# A minibinder for the strand edge and helix of an Arachis Bet v I-like protein

The binder covered an N-terminal strand, a neighbouring helix and the loop before that helix on the target, a Bet v I/Major latex protein domain-containing protein from Arachis. All structures and effects on binding described here came from computation, not experiment.

Target: MAISGKISVEVVIQVPVSKFFHILAKEFHTVQNICERVHGGNLHQGDDWHCTDSVKNWTCLVDGKVITFKEKIEDIDEEKKLIKYSIFDRDIGQNYKLFKSNVQVTETNNESANVKWTIEYEKINEDVKTPYGFLEFLEKSTIEVGDHLHKA

Starting binder: SEKEKRKRLAKEALARLKKLLAASPEISRILTKVFRKAGMSLSYPEVEGDSEGFEDFYESRKNRVRTQPFTEEEKQAALAYLEAQEEAIKKARQ

Folding the sequences together gives this model.
Amino acid sequence: MAISGKISVEVVIQVPVSKFFHILAKEFHTVQNICERVHGGNLHQGDDWHCTDSVKNWTCLVDGKVITFKEKIEDIDEEKKLIKYSIFDRDIGQNYKLFKSNVQVTETNNESANVKWTIEYEKINEDVKTPYGFLEFLEKSTIEVGDHLHKA
Amino acid sequence: SEKEKRKRLAKEALARLKKLLAASPEISRILTKVFRKAGMSLSYPEVEGDSEGFEDFYESRKNRVRTQPFTEEEKQAALAYLEAQEEAIKKARQ
Repeated sequence: MAISGKISVEVVIQVPVSKFFHILAKEFHTVQNICERVHGGNLHQGDDWHCTDSVKNWTCLVDGKVITFKEKIEDIDEEKKLIKYSIFDRDIGQNYKLFKSNVQVTETNNESANVKWTIEYEKINEDVKTPYGFLEFLEKSTIEVGDHLHKA
Repeated sequence: SEKEKRKRLAKEALARLKKLLAASPEISRILTKVFRKAGMSLSYPEVEGDSEGFEDFYESRKNRVRTQPFTEEEKQAALAYLEAQEEAIKKARQ
């Protein structure tokens, strides 16, 4: 039985690439005010949300449960519009030895973008569920941010 | 390799579903409405390695359609699309 894997989902939003990527790269702290399932976010370490040195605390509704975890940016590629995250500790670290996420934003046409979320994980044991709930949380939250930006 | 062949076949099957949507604006509009309300994108998830719980994941997505106040036509279209996606991905993994 495999205890590691990689899952991804793509979301098309009616927002230009640069507008959505700007939220991720420069205004990520604001998603707690936009997304129903993001209950809170704060800095655990550092004073800049958008650099590789800072560690964030998140409280989110995932799979019908309120969970907490830490997140850190590992890499930002502005040309590819790609951000890589490590997600760890608390509810995530209790179930996964490894939990990495990345997001890539690409153009579909002049006024829309494709947002691809990928989770790469290793479970602590075979009783741990595959993190489809987290992927679904990212999917729903991406739709919400896209809708928010489309109105603005 | 056999793994690469299965991935290619899954992408081809899912591309065929995409073409079907492009050929039917009415069905595409219905599915976009339903998936949006249910908090899902029309794109399929990709799964690599561990496949544990994949069927439960798709059942959850189908239930999110079943429990919403959609018309029967809307439900039938969305459920058929989800079943087609699920089957294409399952065949690619066998």

Each variant was built on, and compared with, the best design so far, called the template.

## Ser43Ala and Pro45Ile

Binder Ser43 hydrogen-bonded to the backbone of target Glu10, while Pro45 grazed Ser8 and Leu135. The variant was predicted to bind better and became the template. Ala43 kept only packing against Glu10, and Ile45 packed on target Val9. Isoleucine suits a strand better than proline and may have helped, although neither replacement was tested alone.

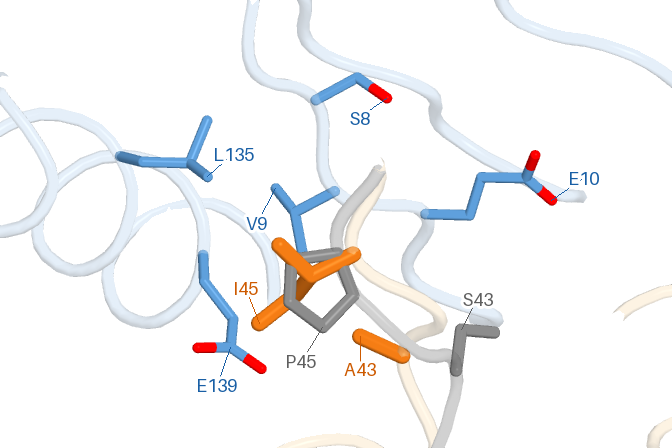
Ser43Ala and Pro45Ile near target Val9 and Glu10, with old side chains gray, new ones orange and target residues blue. In every panel, a dashed line is a polar contact in that particular model; some don't hold up in repeat predictions, and the text doesn't count them.

## Ser41Ile and Gly53Leu

Ser41 hydrogen-bonded to target Glu139 and packed on Val11; Gly53 brushed target Tyr132. Predicted binding was far weaker, and the template stood. The binder could not be placed reliably. Possibly the serine hydroxyl was missed, or leucine strained the loop.

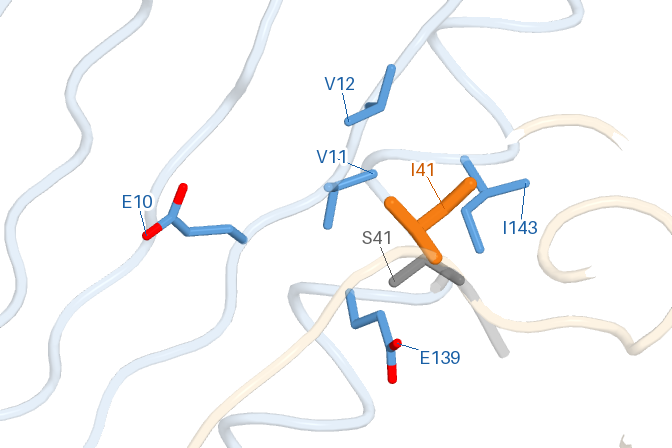
Ser41Ile near target Val11, Glu139 and Ile143.

## Ala43Ile and Tyr44Phe

Ala43 rested on target Glu10, with which Tyr44 shared a backbone hydrogen bond. Predicted binding hardly changed, so neither replacement was kept. Ile43 packed on target Val9 and Glu139, perhaps offsetting the loss of that bond and of packing by binder Ile45 and Val47.

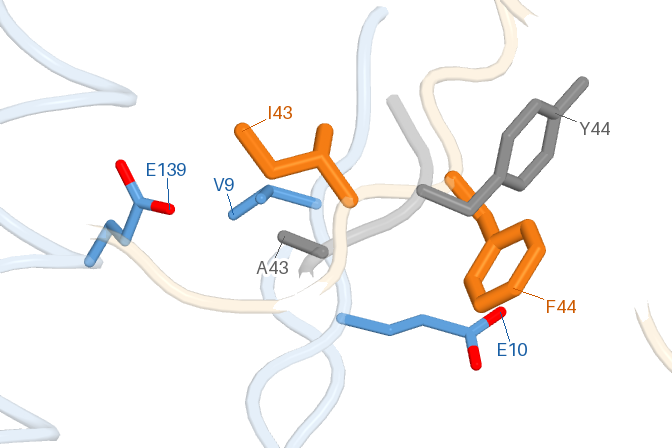
Tyr44Phe and Ala43Ile beside target Val9, Glu10 and Glu139.

## Glu46Ile, Arg61Gln and Arg64Leu

Glu46 bonded to target Ser8 and Lys116. Both arginines formed salt bridges with target Glu136, and Arg61 also with Glu139. A large predicted loss followed, leaving the template unchanged. The binding geometry was uncertain, but removing two positive charges opposite an acidic helix was a plausible cause.

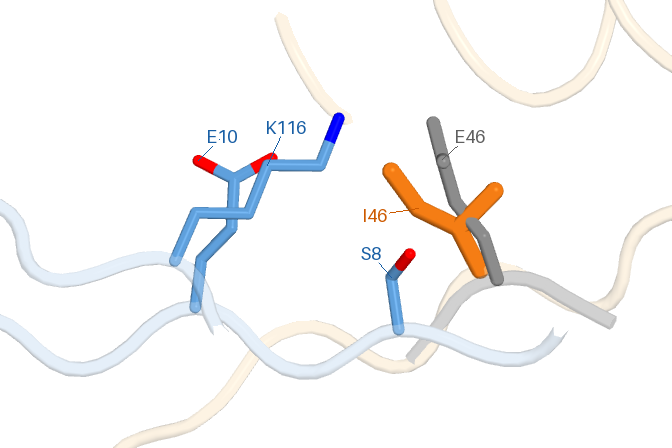
Glu46Ile near target Ser8, Glu10 and Lys116.

## Phe35Leu, Met40Leu, Glu46Thr and Ala80Ser

Glu46 hydrogen-bonded to target Ser8 and paired with Lys116, Met40 skimmed the target helix, and Phe35 and Ala80 made no lasting contact. The modelled interaction got stronger, and all four replacements were carried forward. Thr46 gave up the salt bridge but preserved the bonds to Ser8, while binder Ser41 and Phe54 gained packing on target Ile143 and Tyr132, respectively. Threonine's preference for strands may have contributed.

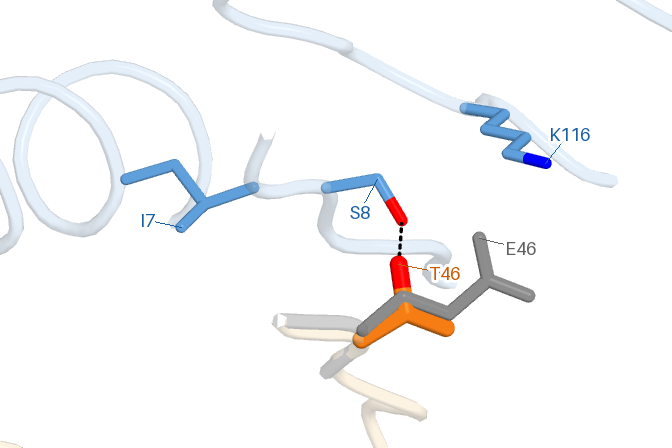
Glu46Thr near target Ile7, Ser8 and Lys116.

## Gly49Ala, Ser51Ile and Phe54His

Gly49 lay lightly against target Ser4 and Ser51 against Tyr132, on which Phe54 packed. This variant was predicted to bind far worse and was dropped. No dependable arrangement emerged; larger side chains may have distorted the loop, or histidine may have packed poorly.

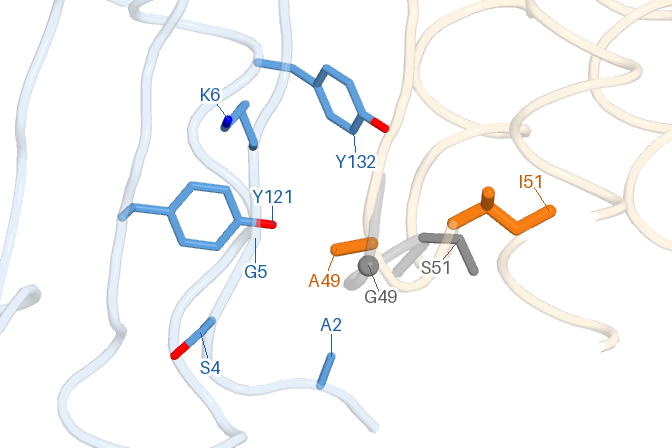
Gly49Ala and Ser51Ile near target Ser4, Tyr121 and Tyr132.

## Gly39Ala, Leu42Ala, Ile45Val and Phe54Asn

Gly39 and Leu42 grazed target Lys140 and Glu10, respectively; Ile45 packed on Val9 and Phe54 on Tyr132. Predicted binding fell sharply, and the template was retained. The model found no convincing placement. Three replacements removed hydrophobic bulk, which could have loosened the interface or the binder's fold.

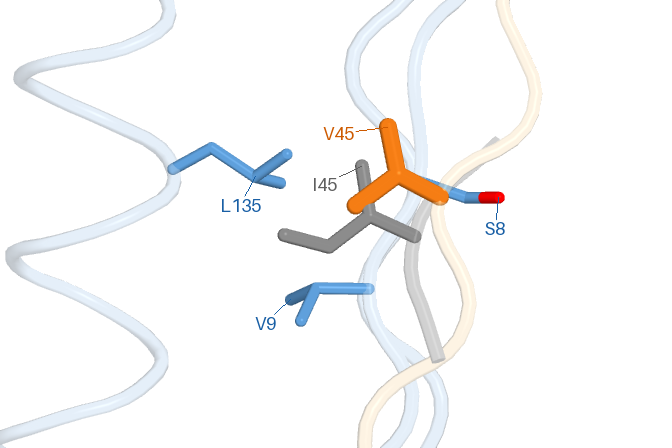
Ile45Val near target Ser8, Val9 and Leu135.

## Glu52Ser, Tyr81Phe and Ile89Leu

Glu52 formed a salt bridge with target Lys123 and hydrogen bonds with Thr130, whereas Tyr81 and Ile89 had no steady target partner. The result was a large predicted gain and a new template. Ser52 hydrogen-bonded to both Lys123 and Thr130, although packing by binder Glu48 and Phe54 lapsed. A short polar side chain may have fitted this loop better, but the other replacements could also have contributed.

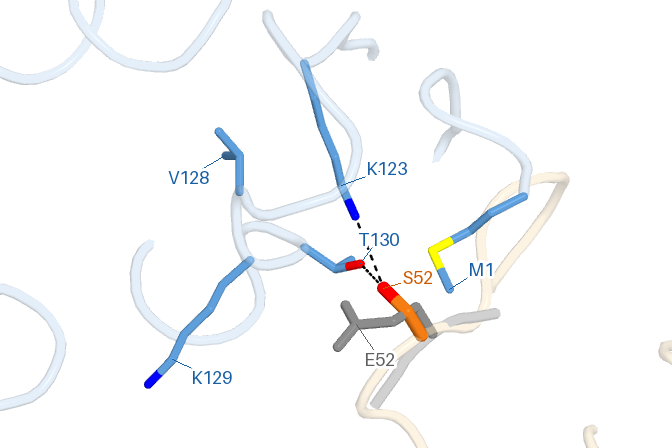
Glu52Ser near target Lys123 and Thr130.

## Leu42Ala, Ile45Pro and Phe57Gln

Leu42 brushed target Glu10 and Val11, Ile45 packed on Val9, and Phe57 lay against Tyr132 and Glu136. The modelled interaction got much weaker, so the variant was set aside. Its placement was doubtful. Proline lacks the backbone NH used in strand pairing, and glutamine offers no ring for packing; either could have mattered.

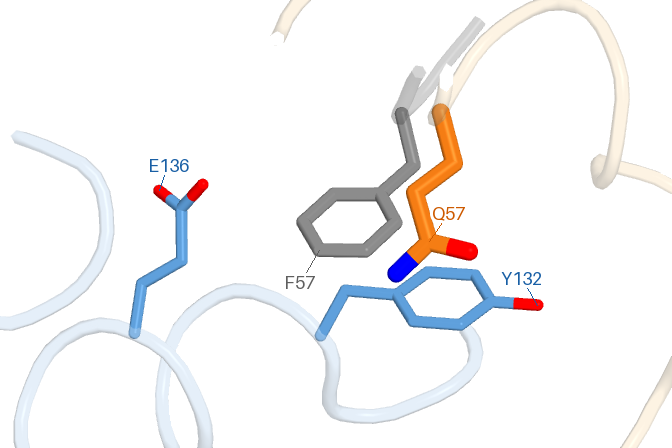
Phe57Gln near target Tyr132 and Glu136, with the variant laid onto the earlier design's pose.

## Leu40Lys, Ala43Gln and Ser52Val

Leu40 skimmed target Glu136 and Glu139, Ala43 packed on Glu139, and Ser52 bonded to Lys123 and Thr130. The variant was predicted to bind much worse and was not kept. No trustworthy complex was obtained. Valine could not supply serine's side-chain hydrogen bonds, and the longer polar residues may have fitted poorly.

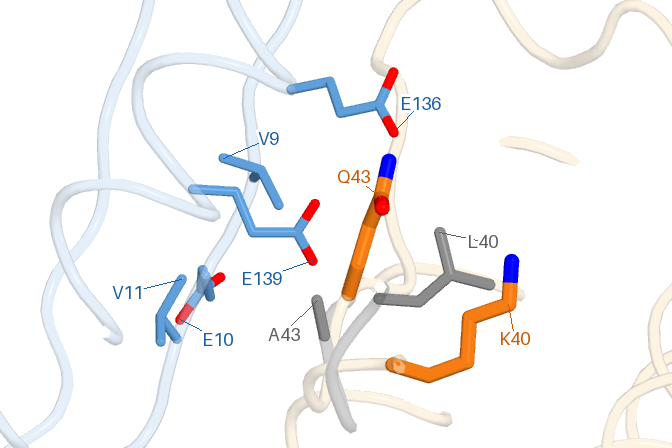
Ala43Gln and Leu40Lys near target Glu10, Glu136 and Glu139.

## Leu9Glu, Leu21Val and Ala88Ile

None of these binder helix residues touched the target consistently. Predicted binding was stronger, and the variant became the template. The new residues made no steady contacts either, so the interface did not explain the gain.

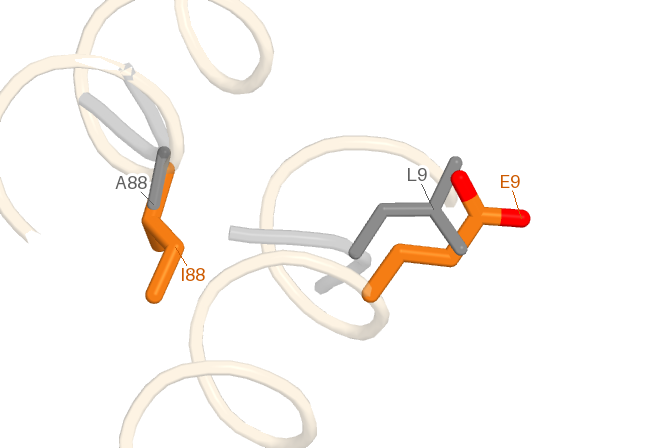
Leu9Glu and Ala88Ile, with no target residue near enough to draw.

## Ile45Leu, Ser51Asp, Ser52Glu and Gly53Ser

Ile45 packed on target Val9, Ser52 bonded to Lys123, Thr130 and Tyr132, and Ser51 and Gly53 brushed Tyr132. A predicted loss left the template in place. Leu45 additionally reached target Leu135, and Asp51 bonded to Thr130 and Tyr132. However, Glu52 merely packed on target Met1, and binder Asp50 lost its hold on Ser4 and Tyr121. The new loop contacts apparently displaced more useful ones.

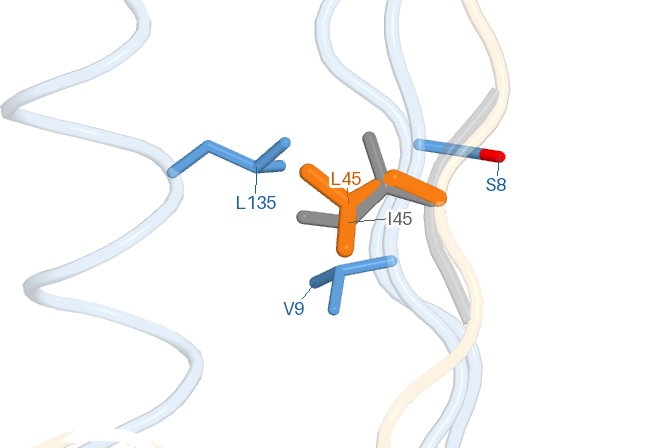
Ile45Leu near target Ser8, Val9 and Leu135.

## Ile27Leu, Lys62Ile and Lys90Arg

These three helical positions lacked regular target contacts. Predicted binding stayed about level, and the template was unchanged. The replacements likewise found no partner on the target.

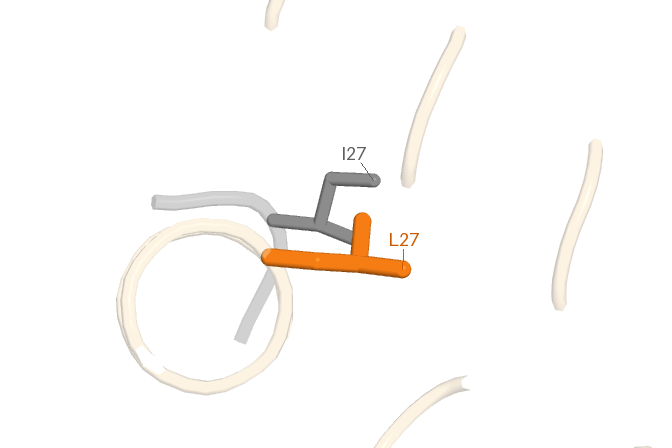
Ile27Leu, with no target residue close enough to show.

## Ile27Leu and Pro69Asn

Neither Ile27, in a helix, nor Pro69, in a loop, engaged the target steadily. The modelled interaction was essentially unaltered, and the pair was not adopted. Both new residues remained uninvolved, suggesting tolerant positions.

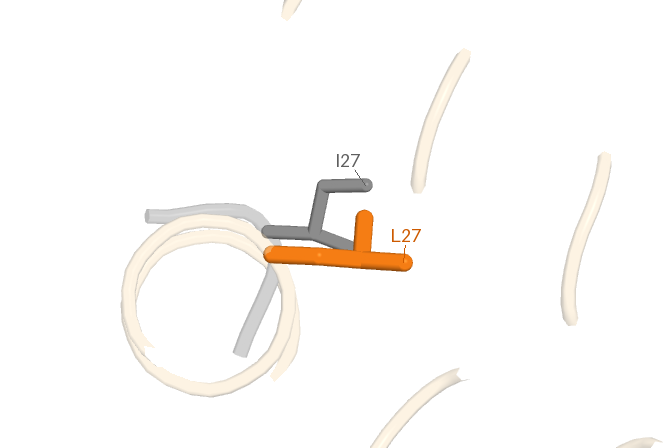
Ile27Leu, with no target residue within drawing range.

## Ala23Gly, Asp56Glu and Tyr58Met

These helix residues had no persistent contact with the target. The variant was predicted to bind about equally well, and the template remained. Binder Asp50 gained a backbone hydrogen bond to target Tyr121 and Phe54 packed on Tyr132, without evident benefit.

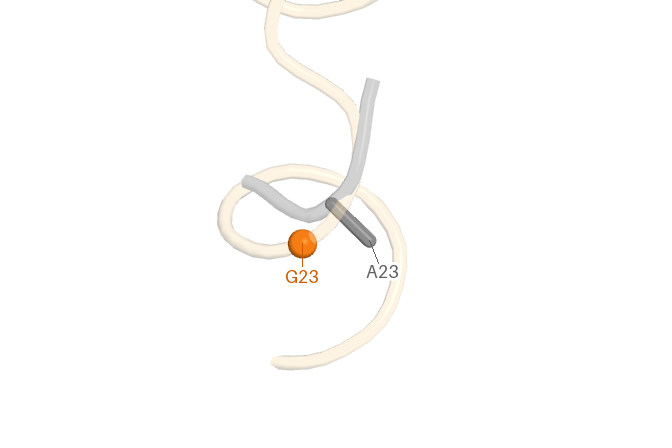
Ala23Gly, with no target residue nearby to draw.

## Arg36His, Ala43Glu, Ile45Val and Glu48Asp

Arg36 formed a salt bridge with target Asp147, Ala43 grazed Glu10 and its surroundings, Ile45 packed on Val9, and Glu48 paired with the Lys6 backbone. Predicted binding was much weaker, and the variant was discarded. Val45 and Asp48 preserved their predecessors' contacts, but His36 offered Asp147 a hydrogen bond in place of the salt bridge, and Glu43 sat beside target Glu10. Binder Lys18 lost its salt bridge to Glu10, and Ser41 its bonds to Glu139. Poorer charge matching was a likely cause.

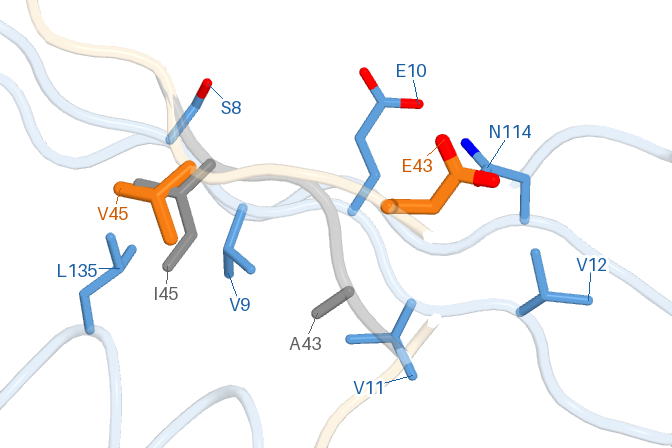
Ala43Glu and Ile45Val near target Val9, Glu10 and Leu135.

## Gly39Glu, Leu42Tyr, Glu48Ser and Phe57Met

Gly39 brushed target Lys140, Leu42 grazed Glu10 and Val11, Glu48 paired with the Lys6 backbone, and Phe57 packed on Tyr132 and Glu136. The predicted loss was large, and the template stood. Ser48 kept the backbone bond, while Glu39 paired with target Arg37 but approached the like-charged target Glu36. Met57 retained only Tyr132, and binder Arg61 lost its salt bridge to Glu136, suggesting a looser grip on the helix.

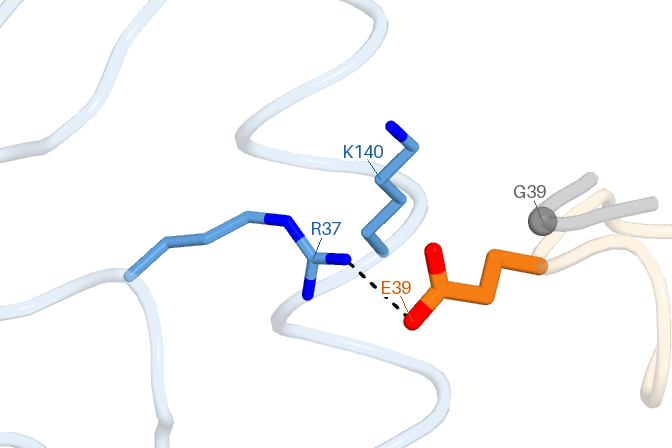
Gly39Glu near target Arg37 and Lys140.

## The resulting design

The best design was the template completed by Leu9Glu, Leu21Val and Ala88Ile. It also carried Phe35Leu, Met40Leu, Ser43Ala, Pro45Ile, Glu46Thr, Glu52Ser, Ala80Ser, Tyr81Phe and Ile89Leu. It was predicted to bind far better than the starting binder, with a confidently modelled interface.

Final binder: SEKEKRKREAKEALARLKKLVAASPEISRILTKVLRKAGLSLAYITVEGDSSGFEDFYESRKNRVRTQPFTEEEKQAALSFLEAQEEILKKARQ

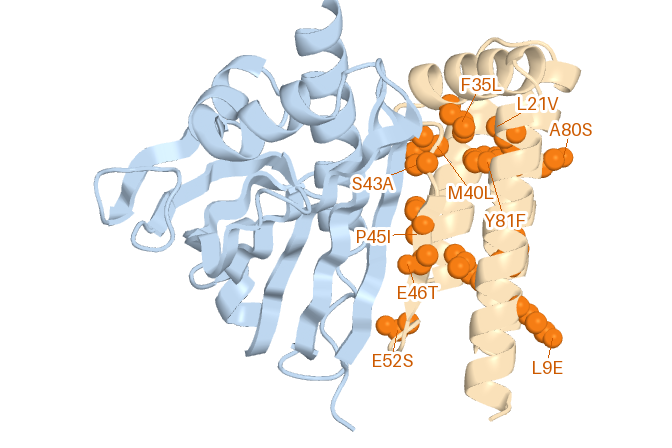
The final complex, with the target pale blue, the binder pale orange and side chains differing from the start as orange spheres.

## What the predictions favored

Because replacements came in groups, these preferences were inferences. The predictions favored a binder strand pairing with the target's edge, through the backbones of Tyr44, Thr46, Glu48 and Asp50 opposite target Glu10, Ser8, Lys6 and Ser4. Hydrophobic Ile45 and Val47 covered target Val9 and Ile7. In the following loop, short polar side chains suited the site, with Asp50 and Ser52 bonding to target Lys123 and Thr130.

Against the target helix, the favored design offered a hydroxyl at binder position 41 for Glu139, an aromatic ring at 57 for Tyr132, and arginines at 36, 61 and 64 for Asp147, Glu139 and Glu136. Binder Lys18 complemented target Glu10.

The predictions argued against removing those arginines, placing an acid at binder position 43 or proline at 45, and replacing the loop glycines or hydrophobic Leu42, Phe54 and Phe57.